# Nanobody mutations at the Gp138 interface

The target is phage protein Gp138 N-terminal domain-containing protein.

Target sequence: MSKSIKVLDDYIEQKLYELRTTTVGRVERVNPNGTYDIQPLVMTMERGDEDGDKLPLLIEVPAIVQKVKIDGSSKLVEPDYQRGDKVLVSFCDRDVEYALQGRLSLPQDFRRHSLNDAIVIGGLS

Starting nanobody, numbered sequentially along the chain: QVQLVESGGGVVQTGDSLMLSCTVSGHISRIALMGWFRQTPRKQREFVAAIVTKSGRLIYGNSVKGRFTVSRDNAKNMVYLRMNSLKPEDTAVYFCAVGKGLAISRNSGGFMDYWGQGTQVTVSS

Here is the predicted structure of the unmutated complex.
């Protein structure tokens, strides 16, 4: 097998390993504006690294709400997480600042799966 | 590009107060977080304090809570750190830093985007 193909394969595998999708975090603070500070609980680890690295505290992360129909009426189910709760966090594929305001827009930069685009998508028991 | 220049460091006695200043210039429209980190020769950078620019929320590291105050003068693009009740353990190089994201690494500074040169604070017994 070509060494050039091996180097490309290793580069691709490293990029896939670094890709953020979802993770488990702990609620560290309930903010007055309905957002949460979240400490991701899964550390990063490189080969040969015994201690791993902690992801940063995510500040002011929004949480999803659910709209459901009960007895023919639409109801809104809002999150009520407390400090210490475990939650599932999703990192959106692109910048969602304007999308969260309901605006159709281009993303403001080329960031992908960024810590800046975290949303709490559910609680864990 | 963002440029940061710290000032106000020096040698003081245990129990003294000191105020650090940071001039922030350049393209600051996308800055979400402004704050301070500190570094001793044998340890990783430690988060000290920060301001969320949009909300004005103040965030403090555990070792300085109740003793240090971070503030901002938007008209002058200045960030301040007032340090009261200084201890020998507060001896460090203090860095002003700003970030585009709402994420804080308490033990590395790895998610801040722009850094000042640092100013030395030395607290004598």
């Amino acid at each position: 097998m070509s060494k050039s193909i091996k180097v490309l394969d290793d580069y691709i595998e490293q990029k896939l390993y670094e890709l953020r999708t979802t993770t488990v975090g702990r609620v560290e603070r309930v903010n007055p504006n309905g957002t949460y500070d979240i400490q991701p609980l899964v550390m990063t680890m490189e080969r040969g690294d015994e201690d791993g690295d902690k992801l940063p505290l995510l500040i002011e992360v929004p949480a999803i709400v659910q709209k459901v129909k009960i007895d023919g009426s639409s109801k809104l189910v809002e999150p009520d997480y407390q400090r210490g709760d475990k939650v599932l966090v999703s990192f959106c594929d692109r910048d969602v600042e304007y999308a969260l305001q309901g605006r159709l827009s281009l993303p403001q930069d080329f960031r992908r799966h960024s810590l800046n685009d975290a949303i709490v998508i559910g609680g864990l028991s | 590009q963002v440029q940061l220049v710290e000032s106000g460091g020096g040698v003081v006695q245990t129990g003294d107060s000191l105020m650090l200043s940071c001039t922030v210039s350049g393209h600051i429209s996308r800055i979400a977080l402004m704050g301070w980190f500190r570094q001793t020769p044998r340890k990783q950078r430690e988060f000290v304090a920060a301001i969320v620019t949009k909300s004005g929320r103040l965030i403090y590291g555990n070792s300085v809570k109740g003793r240090f105050t971070v503030s901002r003068d938007n008209a002058k693009n200045m960030v301040y750190l007032r340090m009261n009740s200084l201890k020998p353990e507060d001896t460090a190089v203090y860095f002003c830093a700003v970030g585009k994201g709402l994420a804080i690494s308490r033990n590395s500074g790895g998610f801040m985007d722009y850094w000042g040169q640092g100013t030395q604070v030395t607290v004598s017994s």

Every structure and outcome here is a computational prediction, and none has been tested in the laboratory.

## CDR3 and CDR2 along target residues 56 to 60

Design 1 makes Phe111Tyr in the binder's CDR3, where the phenylalanine rests against target Pro56 and Leu115. The mutation is computed to be neutral, so the starting nanobody remains the reference, the design on which mutations are made and against which they are judged. Tyrosine keeps the same partners, and elsewhere binder Arg30 gains a hydrogen bond to the backbone of target Gln108. The ring probably does the packing, with little help from the hydroxyl.

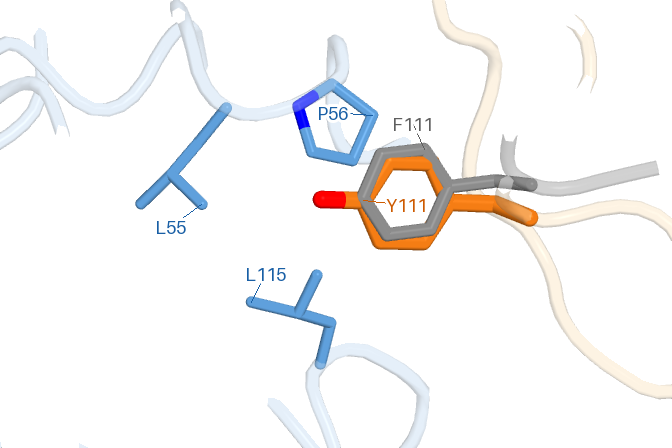
Phe111Tyr near target Leu55, Pro56 and Leu115, with the old side chain in gray, the new one in orange and target residues in blue. Each close-up shows one of several predicted models, with close polar atoms joined by dashes; some don't hold up in repeat predictions, and the text doesn't count them.

Design 2 combines Arg57Lys/Leu102Ile/Phe111Leu. In CDR2, Arg57 forms salt bridges with target Asp37 and Glu60, hydrogen-bonds to target Asn31 and lies against the like-charged target Arg29. Binder Leu102 packs against target Ile59, while its backbone hydrogen-bonds to that residue's backbone and to target Asn116. Binder Phe111 covers target Pro56 and Leu115. The combination is computed to be strongly unfavorable. The nanobody cannot be placed reliably, leaving no contacts to show which mutation is responsible.

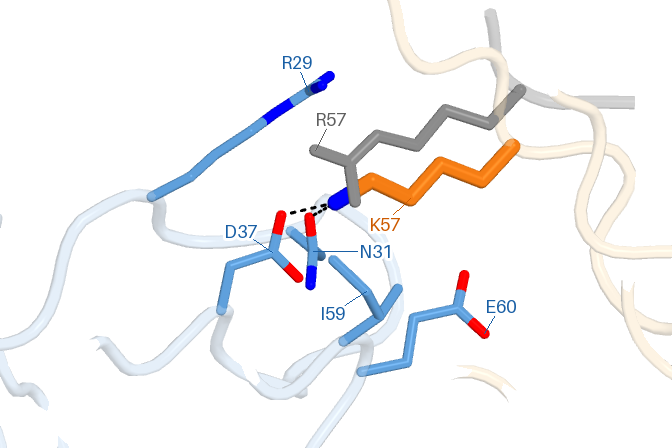
Arg57Lys with target Arg29, Asn31, Asp37 and Glu60.

Design 3 carries Ser55Leu, at a CDR2 serine that only grazes target Glu60. This is computed to be unfavorable. Leucine makes just glancing contact with target Asn33 and Glu60, so the likely cost is a hydrophobic group left poorly buried among polar residues.

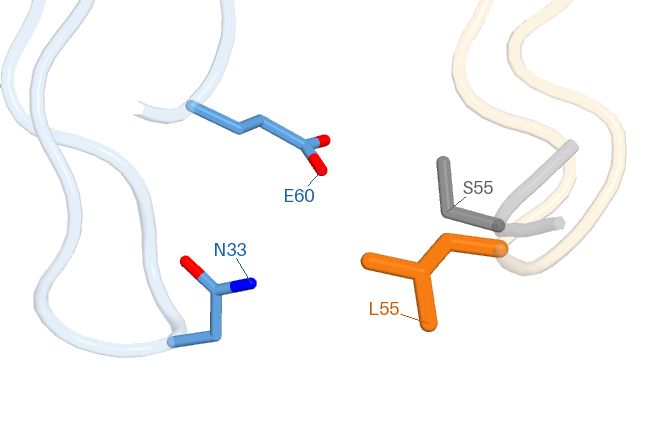
Ser55Leu beside target Asn33 and Glu60.

In design 4, Leu102Phe replaces the leucine lying against target Ile59. The result is computed to be unfavorable. Phenylalanine retains both the packing and the backbone hydrogen bonds, so the contacts do not explain the loss. A broad, rigid ring may simply fit here less comfortably.

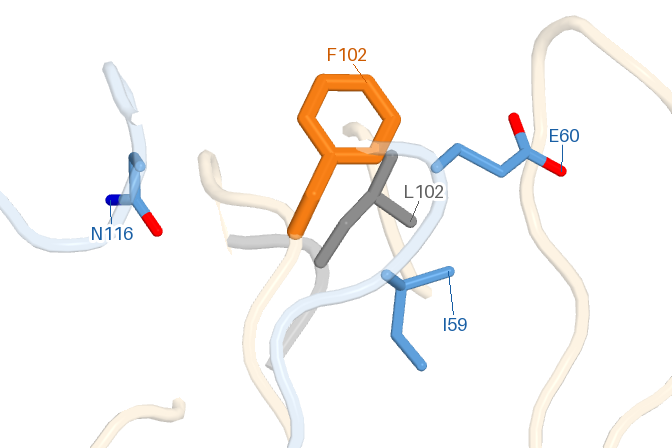
Leu102Phe with target Ile59, Glu60 and Asn116.

Design 5 is Arg57Trp/Leu102Ile/Ser105Asp. It alters the arginine paired with target Asp37 and Glu60, the leucine on target Ile59, and a CDR3 serine that brushes target Pro56. Together these are computed to be strongly unfavorable, and no dependable binding arrangement emerges. Leu102Ile is shared with design 2, which casts suspicion on branching next to the backbone at 102, though neither design isolates it.

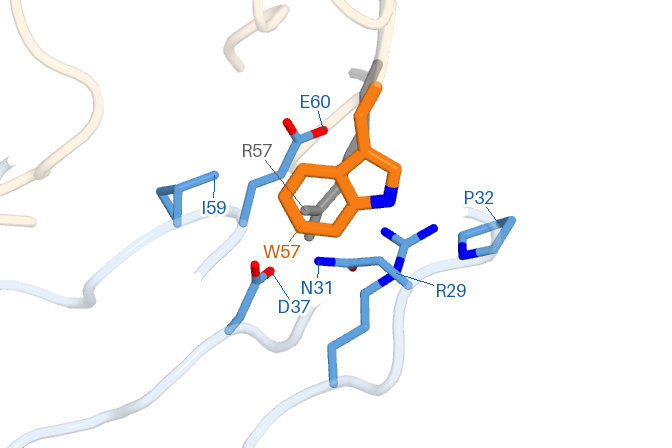
Arg57Trp among target Arg29, Asn31, Asp37 and Glu60.

Design 6 changes the same leucine on target Ile59 by itself, as Leu102Met. The effect is computed to be neutral, and the reference keeps leucine. Methionine preserves the backbone hydrogen bonds and the packing, and also reaches target Glu60. Its flexible nonpolar chain seems to adapt to the site better than a ring, although the extra reach brings no evident gain.

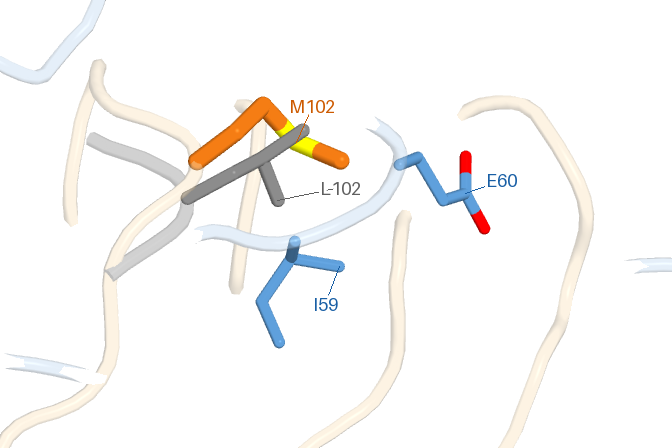
Leu102Met next to target Ile59 and Glu60.

Design 7 makes Ser55Ala/Leu102Phe/Ser105Arg, changing the leucine on target Ile59 and the serines that skim target Glu60 and Pro56. It is computed to be strongly unfavorable, with the nanobody's position left uncertain. Leu102Phe alone costs less, suggesting that one or both serine replacements add to the damage.

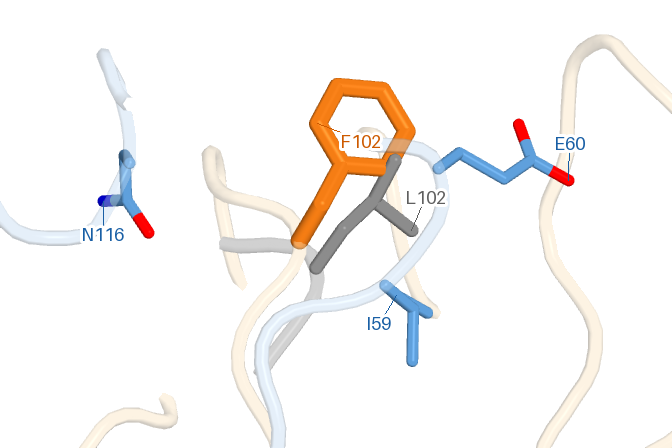
The Leu102Phe mutation of design 7, with target Ile59, Glu60 and Asn116.

## CDR1 and the edges of the interface

Design 8 introduces Ala32Lys in CDR1, where alanine has no persistent contact with the target. The mutation is computed to be favorable, and this design becomes the reference. Lys32 forms a salt bridge with Glu97 on a target helix, while the backbone of binder Leu102 loses its hydrogen bond to target Asn116. The gain probably comes from a long, positive side chain reaching an acid that alanine cannot.

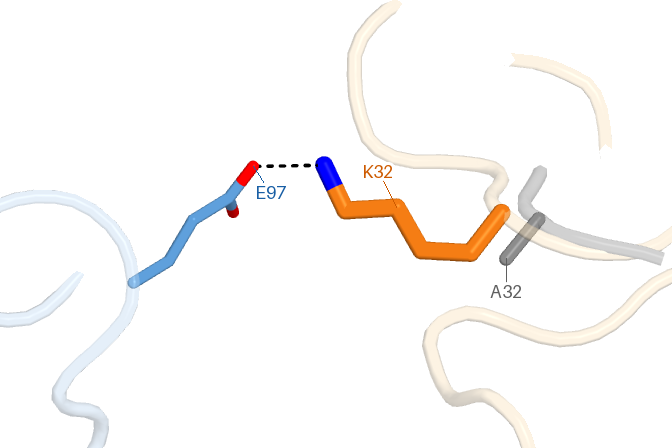
Ala32Lys and target Glu97.

Design 9 applies Lys32Arg/Ser55Arg/Phe111Ile to the lysine paired with target Glu97, the serine near target Glu60 and the ring over target Pro56 and Leu115. The set is computed to be unfavorable. Binder Arg55 gains a salt bridge with target Glu60, but Arg32 finds no lasting partner. Binder Ile111 keeps target Pro56 and loses Leu115, and binder Ala103 comes away from that proline. These losses plausibly outweigh the new charge pair.

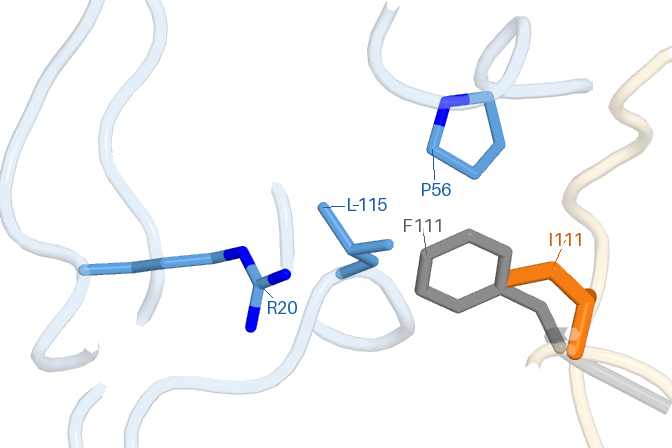
Phe111Ile with target Arg20, Pro56 and Leu115.

Design 10 places Ser105Pro at the CDR3 serine lightly touching target Pro56. The substitution is computed to be unfavorable. Proline touches the target just as lightly, while binder Arg106 gains a hydrogen bond to target Gln39 and binder Arg57 loses its salt bridge with target Glu60. Proline restricts the backbone, so it may reshape the loop in a way felt across the interface.

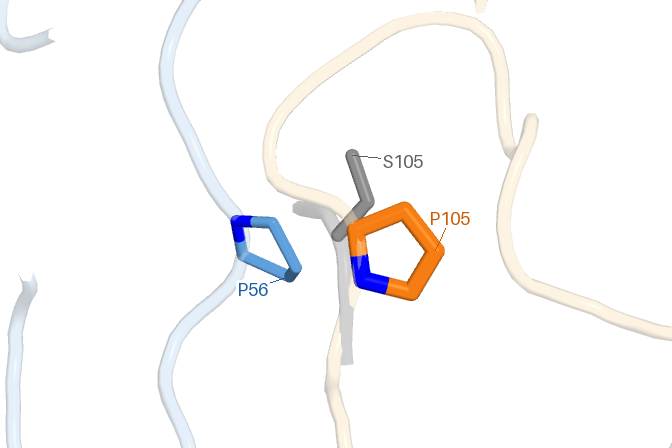
Ser105Pro beside target Pro56.

## CDR2 and the polar surface around target Glu60

Design 11 is Lys54Thr/Arg57Phe/Ser105Trp. Binder Lys54 has no stable target contact, Arg57 sits among target Arg29, Asn31, Asp37 and Glu60, and binder Ser105 skims target Pro56. The outcome is computed to be strongly unfavorable, and the complex has no trustworthy geometry. An aromatic group at 57 may suit this charged surface poorly, as design 5 also suggests, but the accompanying mutations could equally be at fault.

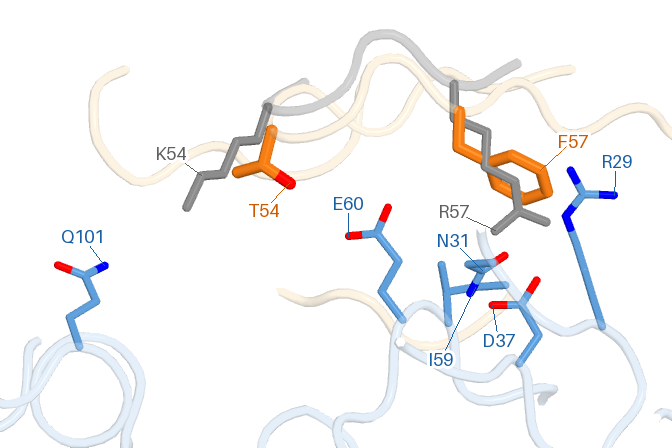
Arg57Phe and Lys54Thr with target Arg29, Asn31, Asp37, Glu60 and Gln101.

Design 12 is Arg57Ser/Ile104Leu/Ser105Asp. Alongside the same arginine and serine, it changes binder Ile104, which packs against target Ile59 and pairs backbone to backbone with target Leu57. This combination is computed to be favorable, and all three mutations enter the reference.

Ser57 hydrogen-bonds to target Glu60, giving up the arginine's salt bridges but also its close approach to target Arg29. Binder Leu104 and Asp105 keep their predecessors' contacts. Elsewhere, binder Leu33 now meets target Ile59, and target Glu60 gains packing from binder Val52 and a hydrogen bond from binder Ser55. A small residue at 57 may relieve repulsion and let the loops settle closer, although no single mutation can be credited.

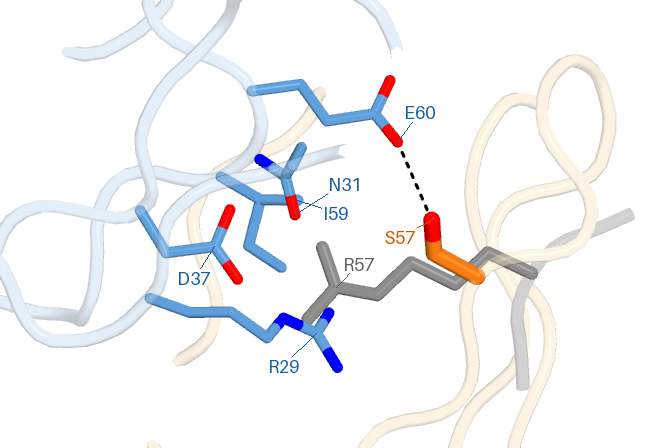
Arg57Ser with target Arg29, Asn31, Asp37, Ile59 and Glu60.

## The nonpolar surface at target Pro56, Ile59 and Leu115

Design 13 makes Ala103Val, at a CDR3 alanine resting on target Pro56. Computed to be favorable, it becomes the reference. Valine holds that contact and extends to target Leu115 and Asn116. Its added methyl groups probably fill space that alanine leaves open, between binder residues 102 and 104, whose backbones already pair with the target.

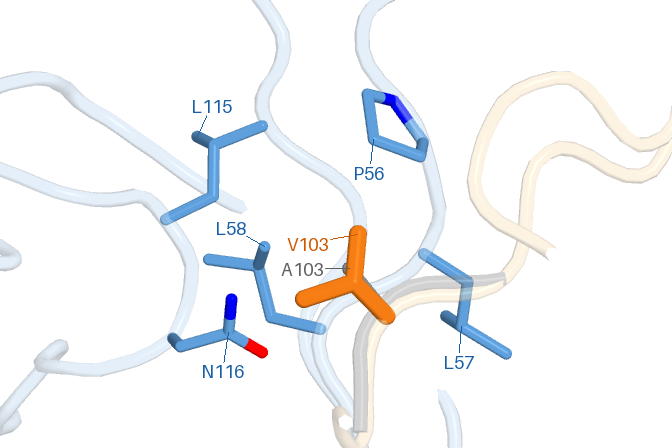
Ala103Val with target Pro56, Leu57, Leu58, Leu115 and Asn116.

Design 14 combines Gly101Asn/Leu102Thr/Asp105Leu. Binder Gly101 and Asp105 make faint contact with target Asn116 and Pro56, respectively. Binder Leu102 lies on target Ile59 and, in this reference, again has its backbone bond to target Asn116. The design is computed to be strongly unfavorable.

Asn101 packs against and hydrogen-bonds to target Asn116, and Leu105 settles on target Pro56, but Thr102 keeps only its backbone bonds. The nanobody shifts: its Val103 leaves target Asn116, and its Arg106 loses a hydrogen bond to target Gln39 while moving away from the like-charged target Lys54. The new contacts apparently cannot make up for the shift and the lost packing on target Ile59.

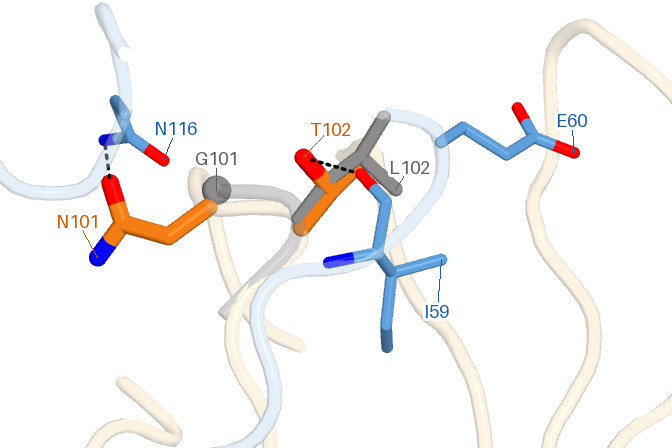
Leu102Thr and Gly101Asn with target Ile59, Glu60 and Asn116.

In design 15, Leu33Phe/Asp105Asn/Phe111Gly changes the CDR1 leucine on target Ile59, the aspartate at the edge of target Pro56, and the ring over target Pro56 and Leu115. These mutations are computed to be strongly unfavorable. Phe33 still meets target Ile59 and Asn105 packs against target Pro56, but Gly111 makes no sustained contact. Binder Arg106 also withdraws from target Gln39, Lys54 and Leu57. Removing the ring at 111 is a plausible cause, since glycine would uncover nonpolar surface and loosen CDR3, but it is not tested alone.

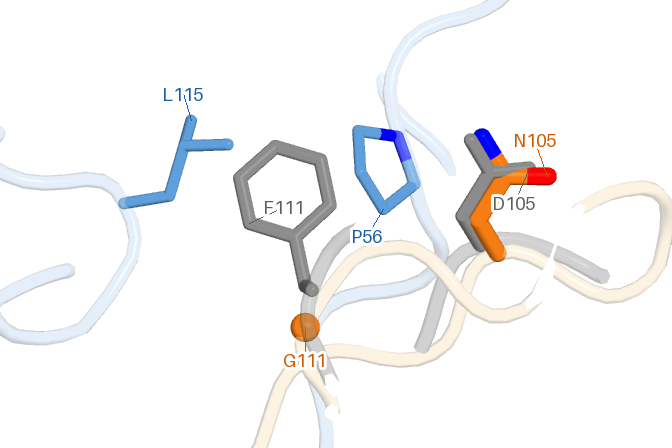
Phe111Gly and Asp105Asn with target Pro56 and Leu115.

Design 16 is Val52Ile/Ser57Val/Leu104Ile. Binder Val52 packs against target Glu60, Ser57 hydrogen-bonds to it, and binder Leu104 lies along target Leu57 and Ile59. The result is computed to be strongly unfavorable, with no reliable placement on the target. Earlier references accommodate isoleucine at 104, so suspicion falls more on the added bulk and the missing hydroxyl beside target Glu60.

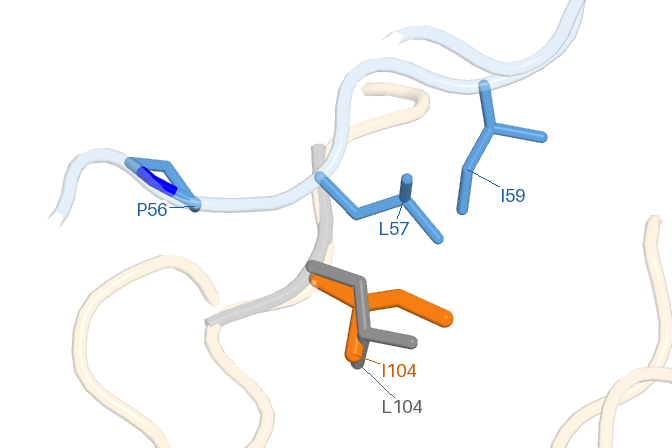
Leu104Ile with target Pro56, Leu57 and Ile59.

Design 17 makes Leu102Asp, at the leucine that meets target Ile59 through both side chain and backbone. This single mutation is computed to be strongly unfavorable, and the nanobody no longer has a well-defined position. Aspartate would put a short, charged group against a hydrophobic side chain, probably sacrificing packing while paying to shed water.

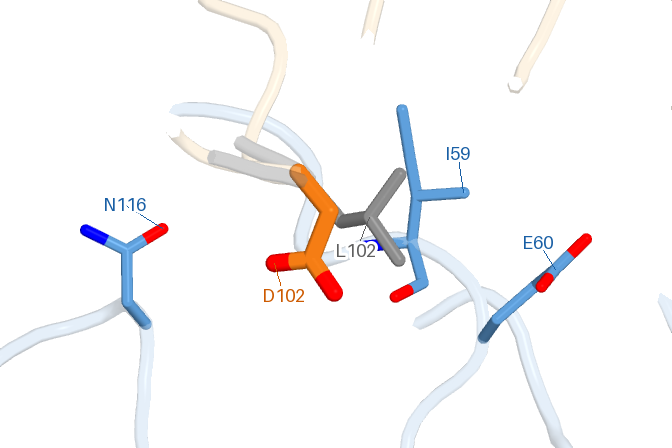
Leu102Asp laid onto the reference's pose, with target Ile59, Glu60 and Asn116.

## The interface as a whole

The best design overall is design 13, which carries Ala32Lys/Arg57Ser/Ala103Val/Ile104Leu/Ser105Asp. It is computed to be strongly favorable relative to the starting nanobody, and its interface is predicted with confidence.

Its sequence: QVQLVESGGGVVQTGDSLMLSCTVSGHISRIKLMGWFRQTPRKQREFVAAIVTKSGSLIYGNSVKGRFTVSRDNAKNMVYLRMNSLKPEDTAVYFCAVGKGLVLDRNSGGFMDYWGQGTQVTVSS

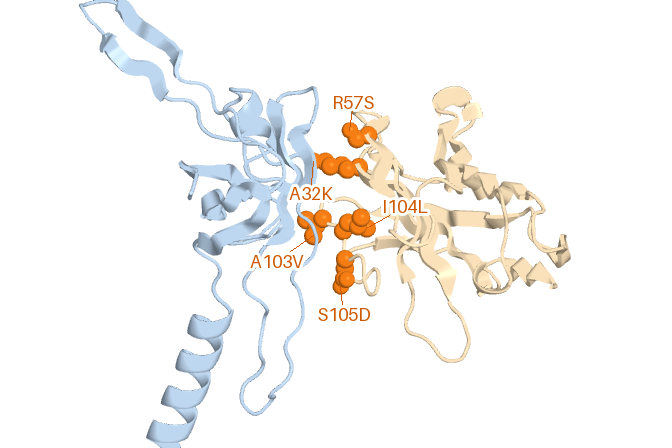
The whole final complex, with the target in pale blue, the binder in pale orange and side chains that differ from the start as orange spheres.

The predictions favor a binder whose CDR3 backbone pairs with target Leu57 and Ile59 through positions 104 and 102, with nonpolar side chains covering the adjacent surface. Leucine or methionine suits binder position 102, and leucine at 104 joins binder Leu33 and the binder's own Ile59 around target Ile59. Over target Pro56 and Leu115, valine is preferred to alanine at 103, and either phenylalanine or tyrosine serves at 111.

Around this core, the predictions favor lysine at binder position 32 to reach target Glu97. Target Glu60 is well served by compact CDR2 residues, Val52 for packing and Ser55 and Ser57 for hydrogen bonds, although the evidence for Ser57 comes from a combined change. The backbone of binder Leu58 bonds to target Arg29, and binder Arg106 engages target Gln39 and Leu57.

The single mutations argue against aspartate or phenylalanine at 102, leucine at 55 and proline at 105. With less certainty, the combinations argue against isoleucine or threonine at 102, hydrophobic residues at 57 and loss of the ring at 111. New contacts at the rim are not predicted to help when the central nonpolar packing is lost along the way.